# Fitting an antibody to an acidic surface on a MarR regulator

A surface crowded with charged side chains is hard to grip. Every carboxylate that a binder covers loses some water and needs a polar partner in return, and there is little nonpolar surface to pack against. The largely helical, mostly acidic site considered here poses that problem. It belongs to a MarR-family DNA-binding transcriptional regulator from Eubacteriales, and the binder is an antibody Fv.

Target sequence: MNVNNSLSRRVGHITKCTQQHMDTALKPLELSSGSYPFILTLSDEEGINLEKLSRRIHVDKAMSTRTIQKLILLGYIKKLPDSKDQRACKLYLTDKAKEAVPVIRKALYDWIDQITVDIPEDKLEELYGMLDTILARAEEK

Starting Fv: VH: QVQLVQSGAEVKKPGASVKVSCKAFGYTDNKYKMHWVRQAPGQGLEWVGWIAMSSGKTKYAQKFQGRVTMTRDTSISTAYMELSRLRSDDTAVYYCARLIGPFEPKALGVWGQGTMVTVSS VL: DIQMTQSPSSVSASVGDRVTIACRASQDVSEFLNWYQQRPGKAPQLLIYAADILQSGVPSRFSGSGSGTDFTLTINSLQPEDFATYYCQQGDSYPLTFGGGTKLEIK

Here is the predicted structure of the unmutated complex.
Amino acid sequence: MNVNNSLSRRVGHITKCTQQHMDTALKPLELSSGSYPFILTLSDEEGINLEKLSRRIHVDKAMSTRTIQKLILLGYIKKLPDSKDQRACKLYLTDKAKEAVPVIRKALYDWIDQITVDIPEDKLEELYGMLDTILARAEEK
Amino acid sequence: QVQLVQSGAEVKKPGASVKVSCKAFGYTDNKYKMHWVRQAPGQGLEWVGWIAMSSGKTKYAQKFQGRVTMTRDTSISTAYMELSRLRSDDTAVYYCARLIGPFEPKALGVWGQGTMVTVSS
Amino acid sequence: DIQMTQSPSSVSASVGDRVTIACRASQDVSEFLNWYQQRPGKAPQLLIYAADILQSGVPSRFSGSGSGTDFTLTINSLQPEDFATYYCQQGDSYPLTFGGGTKLEIK
């Protein structure tokens, strides 16, 4: 196997190109590939703490803390105390963030459409299934 | 801009078969799936299945398995749905439709005008 | 199969009113919930996809929200052309399934 044709190289390069696209697309919102995943994850479930959010995004707690502080300053995220756990805070989206969510998702979907335009829909669904299998095994290790 | 145009209304007797066509106009590359959705008079929407235009691969809802056959002719960008052993509860408008894109929402963004199929004795 | 439950089944409202339509999925569909508008005698038209993204050409008085199992469609300041039937549809997995519809009628 040529190492330049490996699975890890392909996935890594696609990820990097996606990050560059999202950095450009989200610049008017002062969001980036490092920050928008926090907003999308909270859009799926508000009221979670920083540790749960960090685990879901696969970002260490120190980096997550810095990113959340920036998003609070930009007006996207707010903290509220957890009444059942005195030492924890729950994270919520502001109205500004809720208005940004569809913009973020559309930028991702438009990008996916652009980079998959030459692949028939049924083949793309087969590819997703194989990637899910690979991902499940990677997460077990 | 893609437009889907379907064949005209059909009147059939119980036990017969019907074949509805759906022709795509505008930019078409045969990389999409054609979906079929039906609607009985005064009722909601029911997914029938899809055909992949490039491969001819099909997927049918369980309810129609064994009675529906979907085919296509890529040279004229046309999909077909044939429903056999018709019964009165197959009376419906049959729509063809395409997804807006290949991503996870599976949203039907382009619809044909519909074909009324009436099954009566 | 994923069951989709819509409520109410019908709404009577006046021009200028705000209307909210609810849709519930029998299992988690993430944001993969779509809304359609169908006028009498016409094919359905995609209104909103991925819970909250407006299809091109759809007026901003329409909005969607929700994730997981509970979703809403909101129409602010109803217009005469909005009197139609609305359907939700999950796009998470096959078979694609639709809600039973909500008929919006002029009062």

All structures here, and all gains, losses and neutral outcomes, are computed estimates rather than measurements. Numbering is sequential along each chain and follows no antibody scheme. Binder residues are marked VH or VL, and unmarked ones are the target's. Each step is made on the best design so far, the incumbent, and compared with it.

## CDR-H1 and the target loop

What happens when VH Lys31Trp is combined with VL Tyr49Trp? The pair is predicted to weaken binding greatly, and the starting design remains the incumbent. There, VH Lys31 lies against Asp118 and Pro120, forms a salt bridge with Asp118, and hydrogen-bonds to the backbones of Asp118 and Glu121. Framework residue VL Tyr49 only grazes target Lys106. The variant cannot be placed reliably, so its contacts are unknown, and neither replacement can be blamed alone.

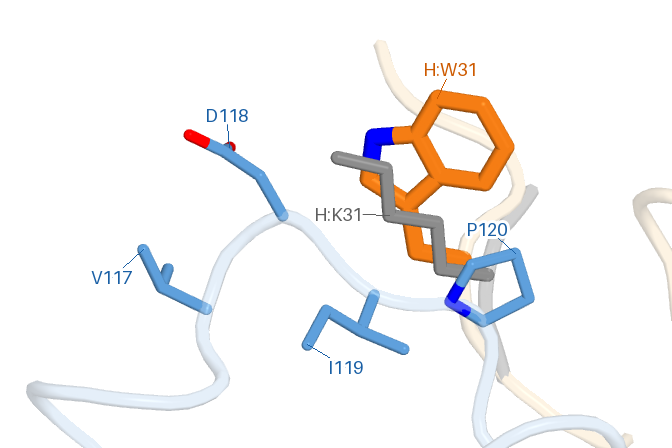
VH Lys31Trp beside target residues Val117 to Pro120, with the old side chain gray, the new one orange and the target's residues blue. Each close-up shows one of several predicted models, with close polar atoms joined by dashes; the text goes by what most predictions agree on, which may be fewer bonds.

How does VH Lys31Tyr fare by itself? It underperforms severely in silico and is dropped. No dependable binding arrangement emerges, but this single change suggests that the loop around Asp118 suits a flexible, positive side chain better than an aromatic ring.

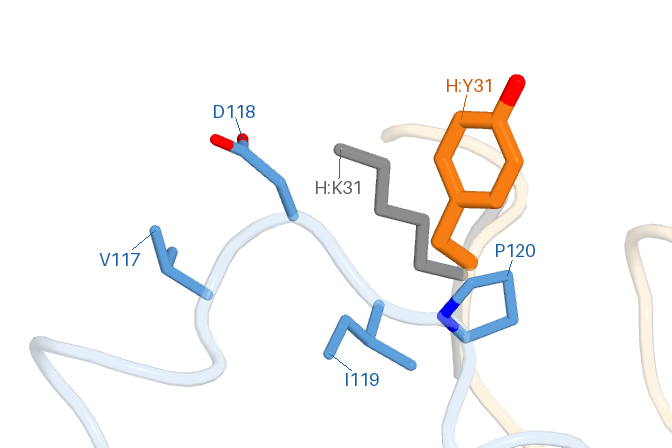
VH Lys31Tyr laid onto the earlier design's pose, near target Asp118 and Pro120.

What about VH Lys31Asn together with VH Gly101Glu? The modelled interface deteriorates sharply, and the incumbent stays. Again the variant's placement is uncertain. Asparagine lacks lysine's reach and charge, while glutamate adds an acid where VH Gly101, in CDR-H3, brushes Asp113. Either could be responsible.

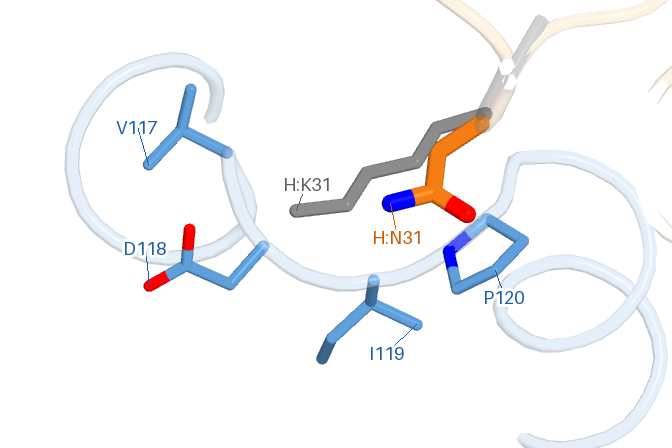
VH Lys31Asn overlaid on the earlier design's pose, with target residues Val117 to Pro120.

## CDR-L2 and CDR-L3

What does VL Asp52Ser do? It is predicted to strengthen binding greatly, and this variant becomes the incumbent. The aspartate rests on target Pro102 and forms a salt bridge with Arg105, whereas serine keeps only the proline contact. The contacts do not explain the gain, although a small neutral group may be cheaper to strip of water here.

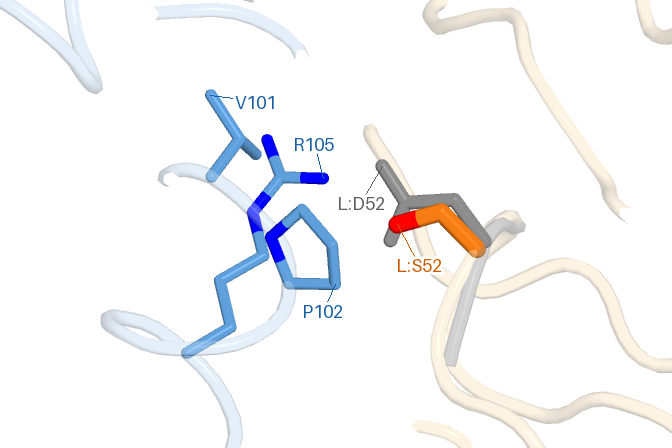
VL Asp52Ser with target Val101, Pro102 and Arg105.

How does VL Tyr94Phe compare? Predicted binding is essentially unchanged, so tyrosine stays. VL Tyr94 hydrogen-bonds to Glu125 in the starting model, but in the incumbent it merely skims that residue, as does phenylalanine. The hydroxyl appears to contribute little.

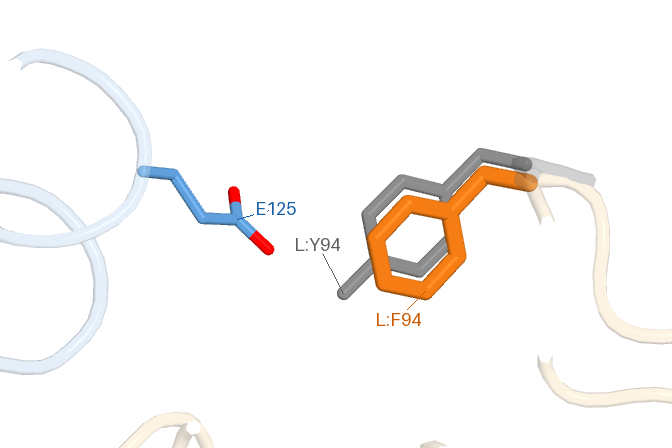
VL Tyr94Phe next to target Glu125.

## CDR-H1 and CDR-L1

What follows from VH Lys33Phe plus VL Glu31Asp? The combination underperforms by a wide margin in silico and is discarded. Phenylalanine preserves the backbone hydrogen bond to Glu121 and the packing against Glu121 and Asp122, but sets a ring against Glu125 where lysine makes a salt bridge. The shorter VL Asp31 still pairs with Arg105 and no longer lies near the like charge of Asp44, yet it loses the hydrogen bond to Tyr109. Elsewhere, VL Ser67 meets Asp44 and VH Ser54 leaves Pro120. Either an acid covered by a ring or the missing hydrogen bond could account for the loss.

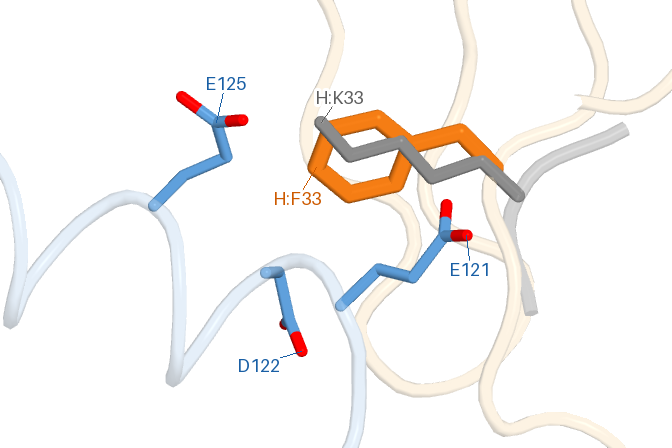
VH Lys33Phe with target Glu121, Asp122 and Glu125.

Where does VH Tyr32Leu leave the design? It is predicted to weaken binding and is not kept. Both side chains make only glancing contact with Glu121, so the interface offers no clear reason. The ring might help support the shape of CDR-H1.

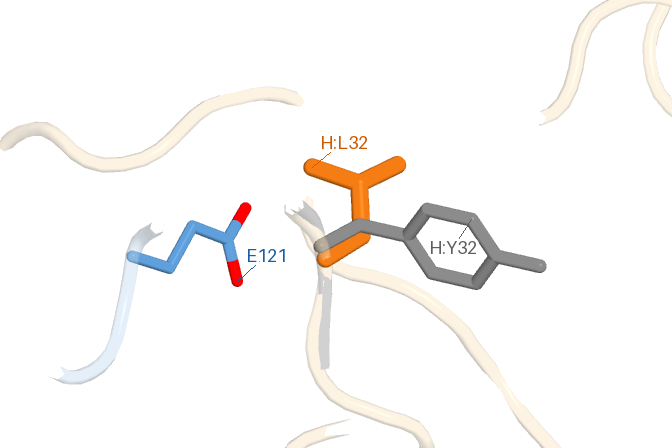
VH Tyr32Leu near target Glu121.

## CDR-H2 and Asp122

What is the effect of VH Ala52Arg? The modelled interface deteriorates badly, and alanine stays. Its methyl group sits against Asp122, while the arginine variant has no trustworthy docked structure. A plausible reading is that there is too little room for arginine, however complementary its charge.

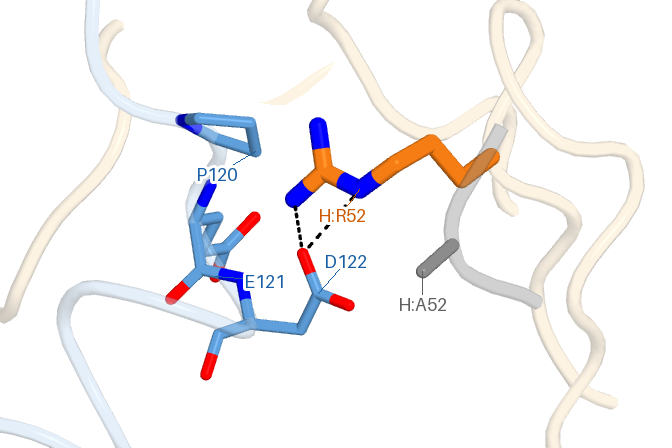
VH Ala52Arg with target Pro120, Glu121 and Asp122.

And VH Ser55His? This replacement underperforms in silico and is set aside. Histidine keeps serine's hydrogen bond to Asp122 and adds packing there, and VH Trp50 also comes against that acid. Extra contact brings no advantage, perhaps because it shields the carboxylate from water without enough compensation.

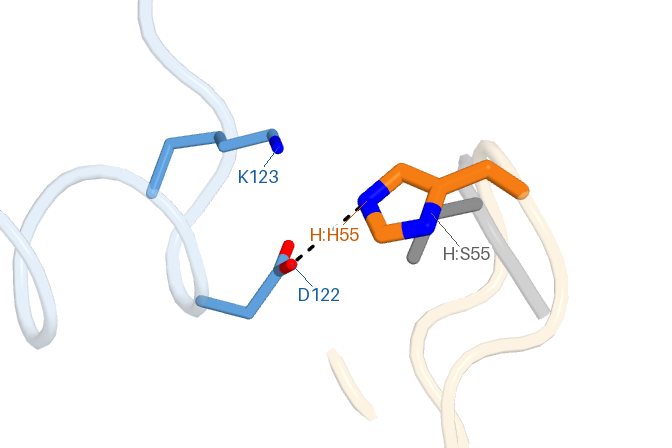
VH Ser55His beside target Asp122 and Lys123.

## Side chains along the target helices

How does the design respond to VL Ile53Gln? Binding is predicted to weaken greatly, so isoleucine is retained. It nestles among target Pro102, Arg105, Lys106 and Tyr109, whose rings and hydrocarbon stems can form a nonpolar patch. A polar amide probably suits that patch poorly, though the variant's position is too uncertain to show its contacts.

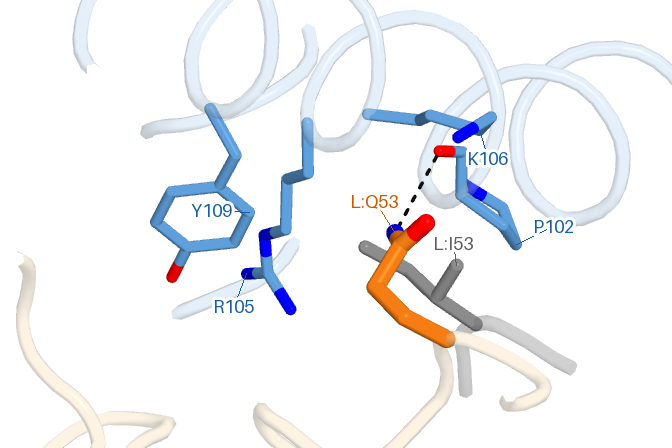
VL Ile53Gln among target Pro102, Arg105, Lys106 and Tyr109.

What comes of VH Lys33Met? It outperforms the incumbent in silico and is carried forward alongside VL Ser52. Methionine retains the backbone hydrogen bond to Glu121 and still lies against Glu121 and Asp122. The salt bridge to Glu125 goes, but VH Lys106 now supplies one. In addition, VH Trp50 reaches Asp122, VH Ser54 loses its packing against Pro120, and VL Glu31 is no longer close to Asp44. A flexible neutral chain seems to fit when another residue pairs with the acid. Phenylalanine is also neutral, but it is more rigid, and its variant gains no substitute bridge and carries a second replacement.

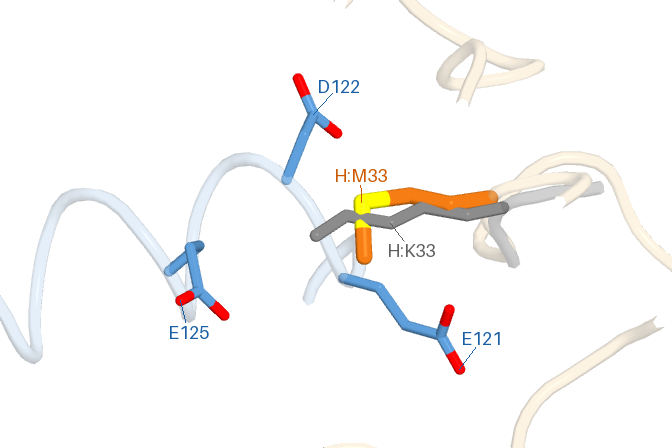
VH Lys33Met with target Glu121, Asp122 and Glu125.

## The tip of CDR-H3

What do VH Phe103Gly and VH Glu104Gln do together? The modelled interface improves, and both join the incumbent. The phenylalanine's packing against Tyr109 and Asp113 gives way to a hydrogen bond from the glycine backbone to Asp113. Whereas the glutamate scarcely reaches Tyr128, glutamine takes over the vacated packing and hydrogen-bonds to Asp110. VL Phe32 replaces VL Ala50 against Tyr109, and VH Pro102 parts from Leu124. Glycine may let the loop rearrange so that a neutral amide can approach the acids, but the two contributions cannot be separated.

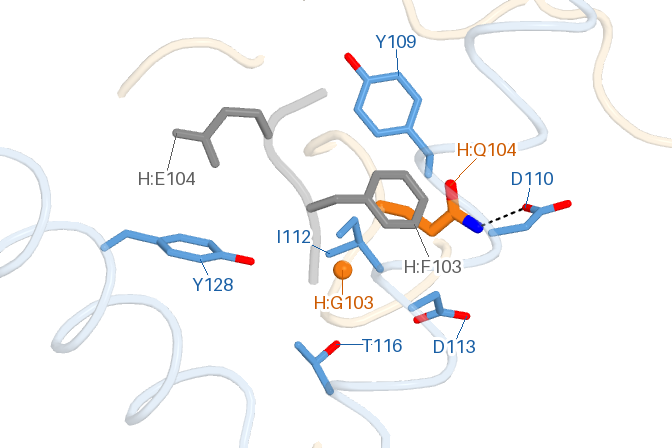
VH Phe103Gly and VH Glu104Gln with target residues including Tyr109, Asp110, Asp113 and Tyr128.

## Across the site, from Arg105 to Glu126

What results from VH Ser54Tyr with VL Glu31Lys? The pair is predicted to weaken binding sharply, and neither is kept. Tyrosine settles against Pro120, where serine only brushes Pro120 and Asp122, and VL Ala50 regains Tyr109. VL Lys31 still lies along Arg105, but now puts like charges together and loses the hydrogen bond to Tyr109. The charge reversal is a reasonable suspect, though it is not tested alone.

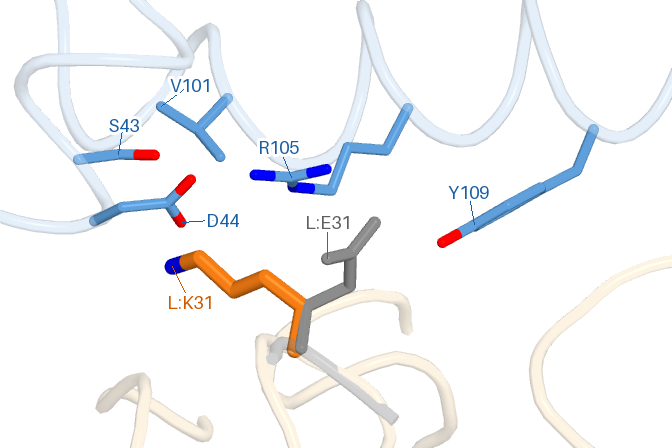
VL Glu31Lys with target residues including Asp44, Arg105 and Tyr109.

How does VH Pro102Lys perform? It comes out about level in silico, and proline stays. In place of proline's packing against Asp113, lysine hydrogen-bonds to that residue through its backbone, bonds to the backbone of Val117, and touches Glu121 and Leu124. VH Gly103 loses its own bond to Asp113, so gains and losses may cancel.

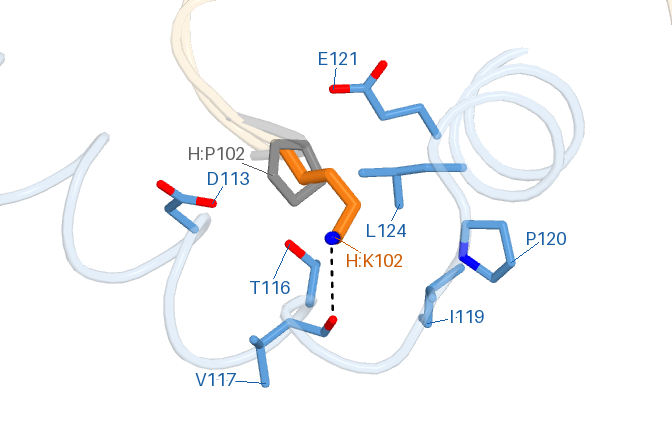
VH Pro102Lys with target residues including Asp113, Val117, Glu121 and Leu124.

What is the outcome of VH Lys57His? The modelled interface holds roughly steady, and the incumbent stands. A salt bridge with Glu126 is exchanged for a hydrogen bond to Asp122, apparently of similar value.

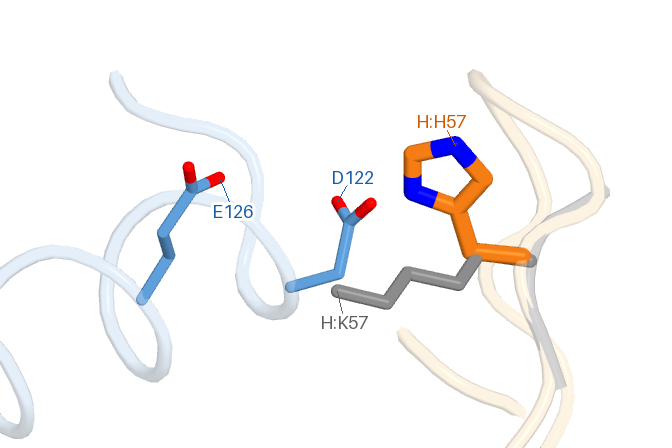
VH Lys57His with target Asp122 and Glu126.

## The whole interface

The best design overall carries VL Asp52Ser, VH Lys33Met, VH Phe103Gly and VH Glu104Gln. It far outperforms the start in silico, and its interface is predicted with confidence.

Final Fv: VH: QVQLVQSGAEVKKPGASVKVSCKAFGYTDNKYMMHWVRQAPGQGLEWVGWIAMSSGKTKYAQKFQGRVTMTRDTSISTAYMELSRLRSDDTAVYYCARLIGPGQPKALGVWGQGTMVTVSS VL: DIQMTQSPSSVSASVGDRVTIACRASQDVSEFLNWYQQRPGKAPQLLIYAASILQSGVPSRFSGSGSGTDFTLTINSLQPEDFATYYCQQGDSYPLTFGGGTKLEIK

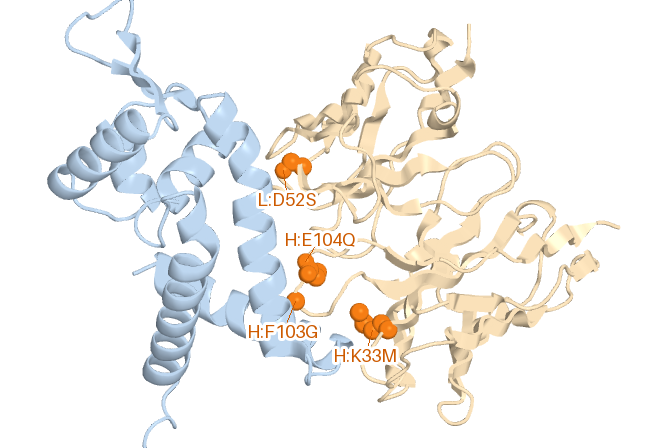
The final complex, with the target pale blue, the binder pale orange and the side chains that differ from the start as orange spheres.

## What this target wants from a binder

Along the stretch from Asp118 to Glu126, the predictions favor lysine at VH position 31, although in the final model it keeps its loop packing and backbone bond to Glu121 without the salt bridge. They also favor flexible, neutral VH Met33, with VH Lys106 pairing with Glu125, and the small VH Ala52 and VH Ser55 beside Asp122. Tyrosine is preferred to leucine at VH position 32.

On the helix bearing Tyr109, they favor hydrophobic VL Ile53, small neutral VL Ser52, and the combination of VH Gly103 and VH Gln104, which offers hydrogen bonds to Asp113 and Asp110. VL Glu31, reaching both Arg105 and Tyr109, seems worth keeping, though the evidence comes only from paired replacements. VH positions 57 and 102 and VL position 94 tolerate the alternatives tried.

The predictions argue against an aromatic ring at VH position 31, bulky residues at VH positions 52 and 55, a polar amide at VL position 53 and, less certainly, a positive charge beside Arg105. They give no reason to chase every possible salt bridge: even on this charged surface, a neutral side chain that fits can be predicted to bind better.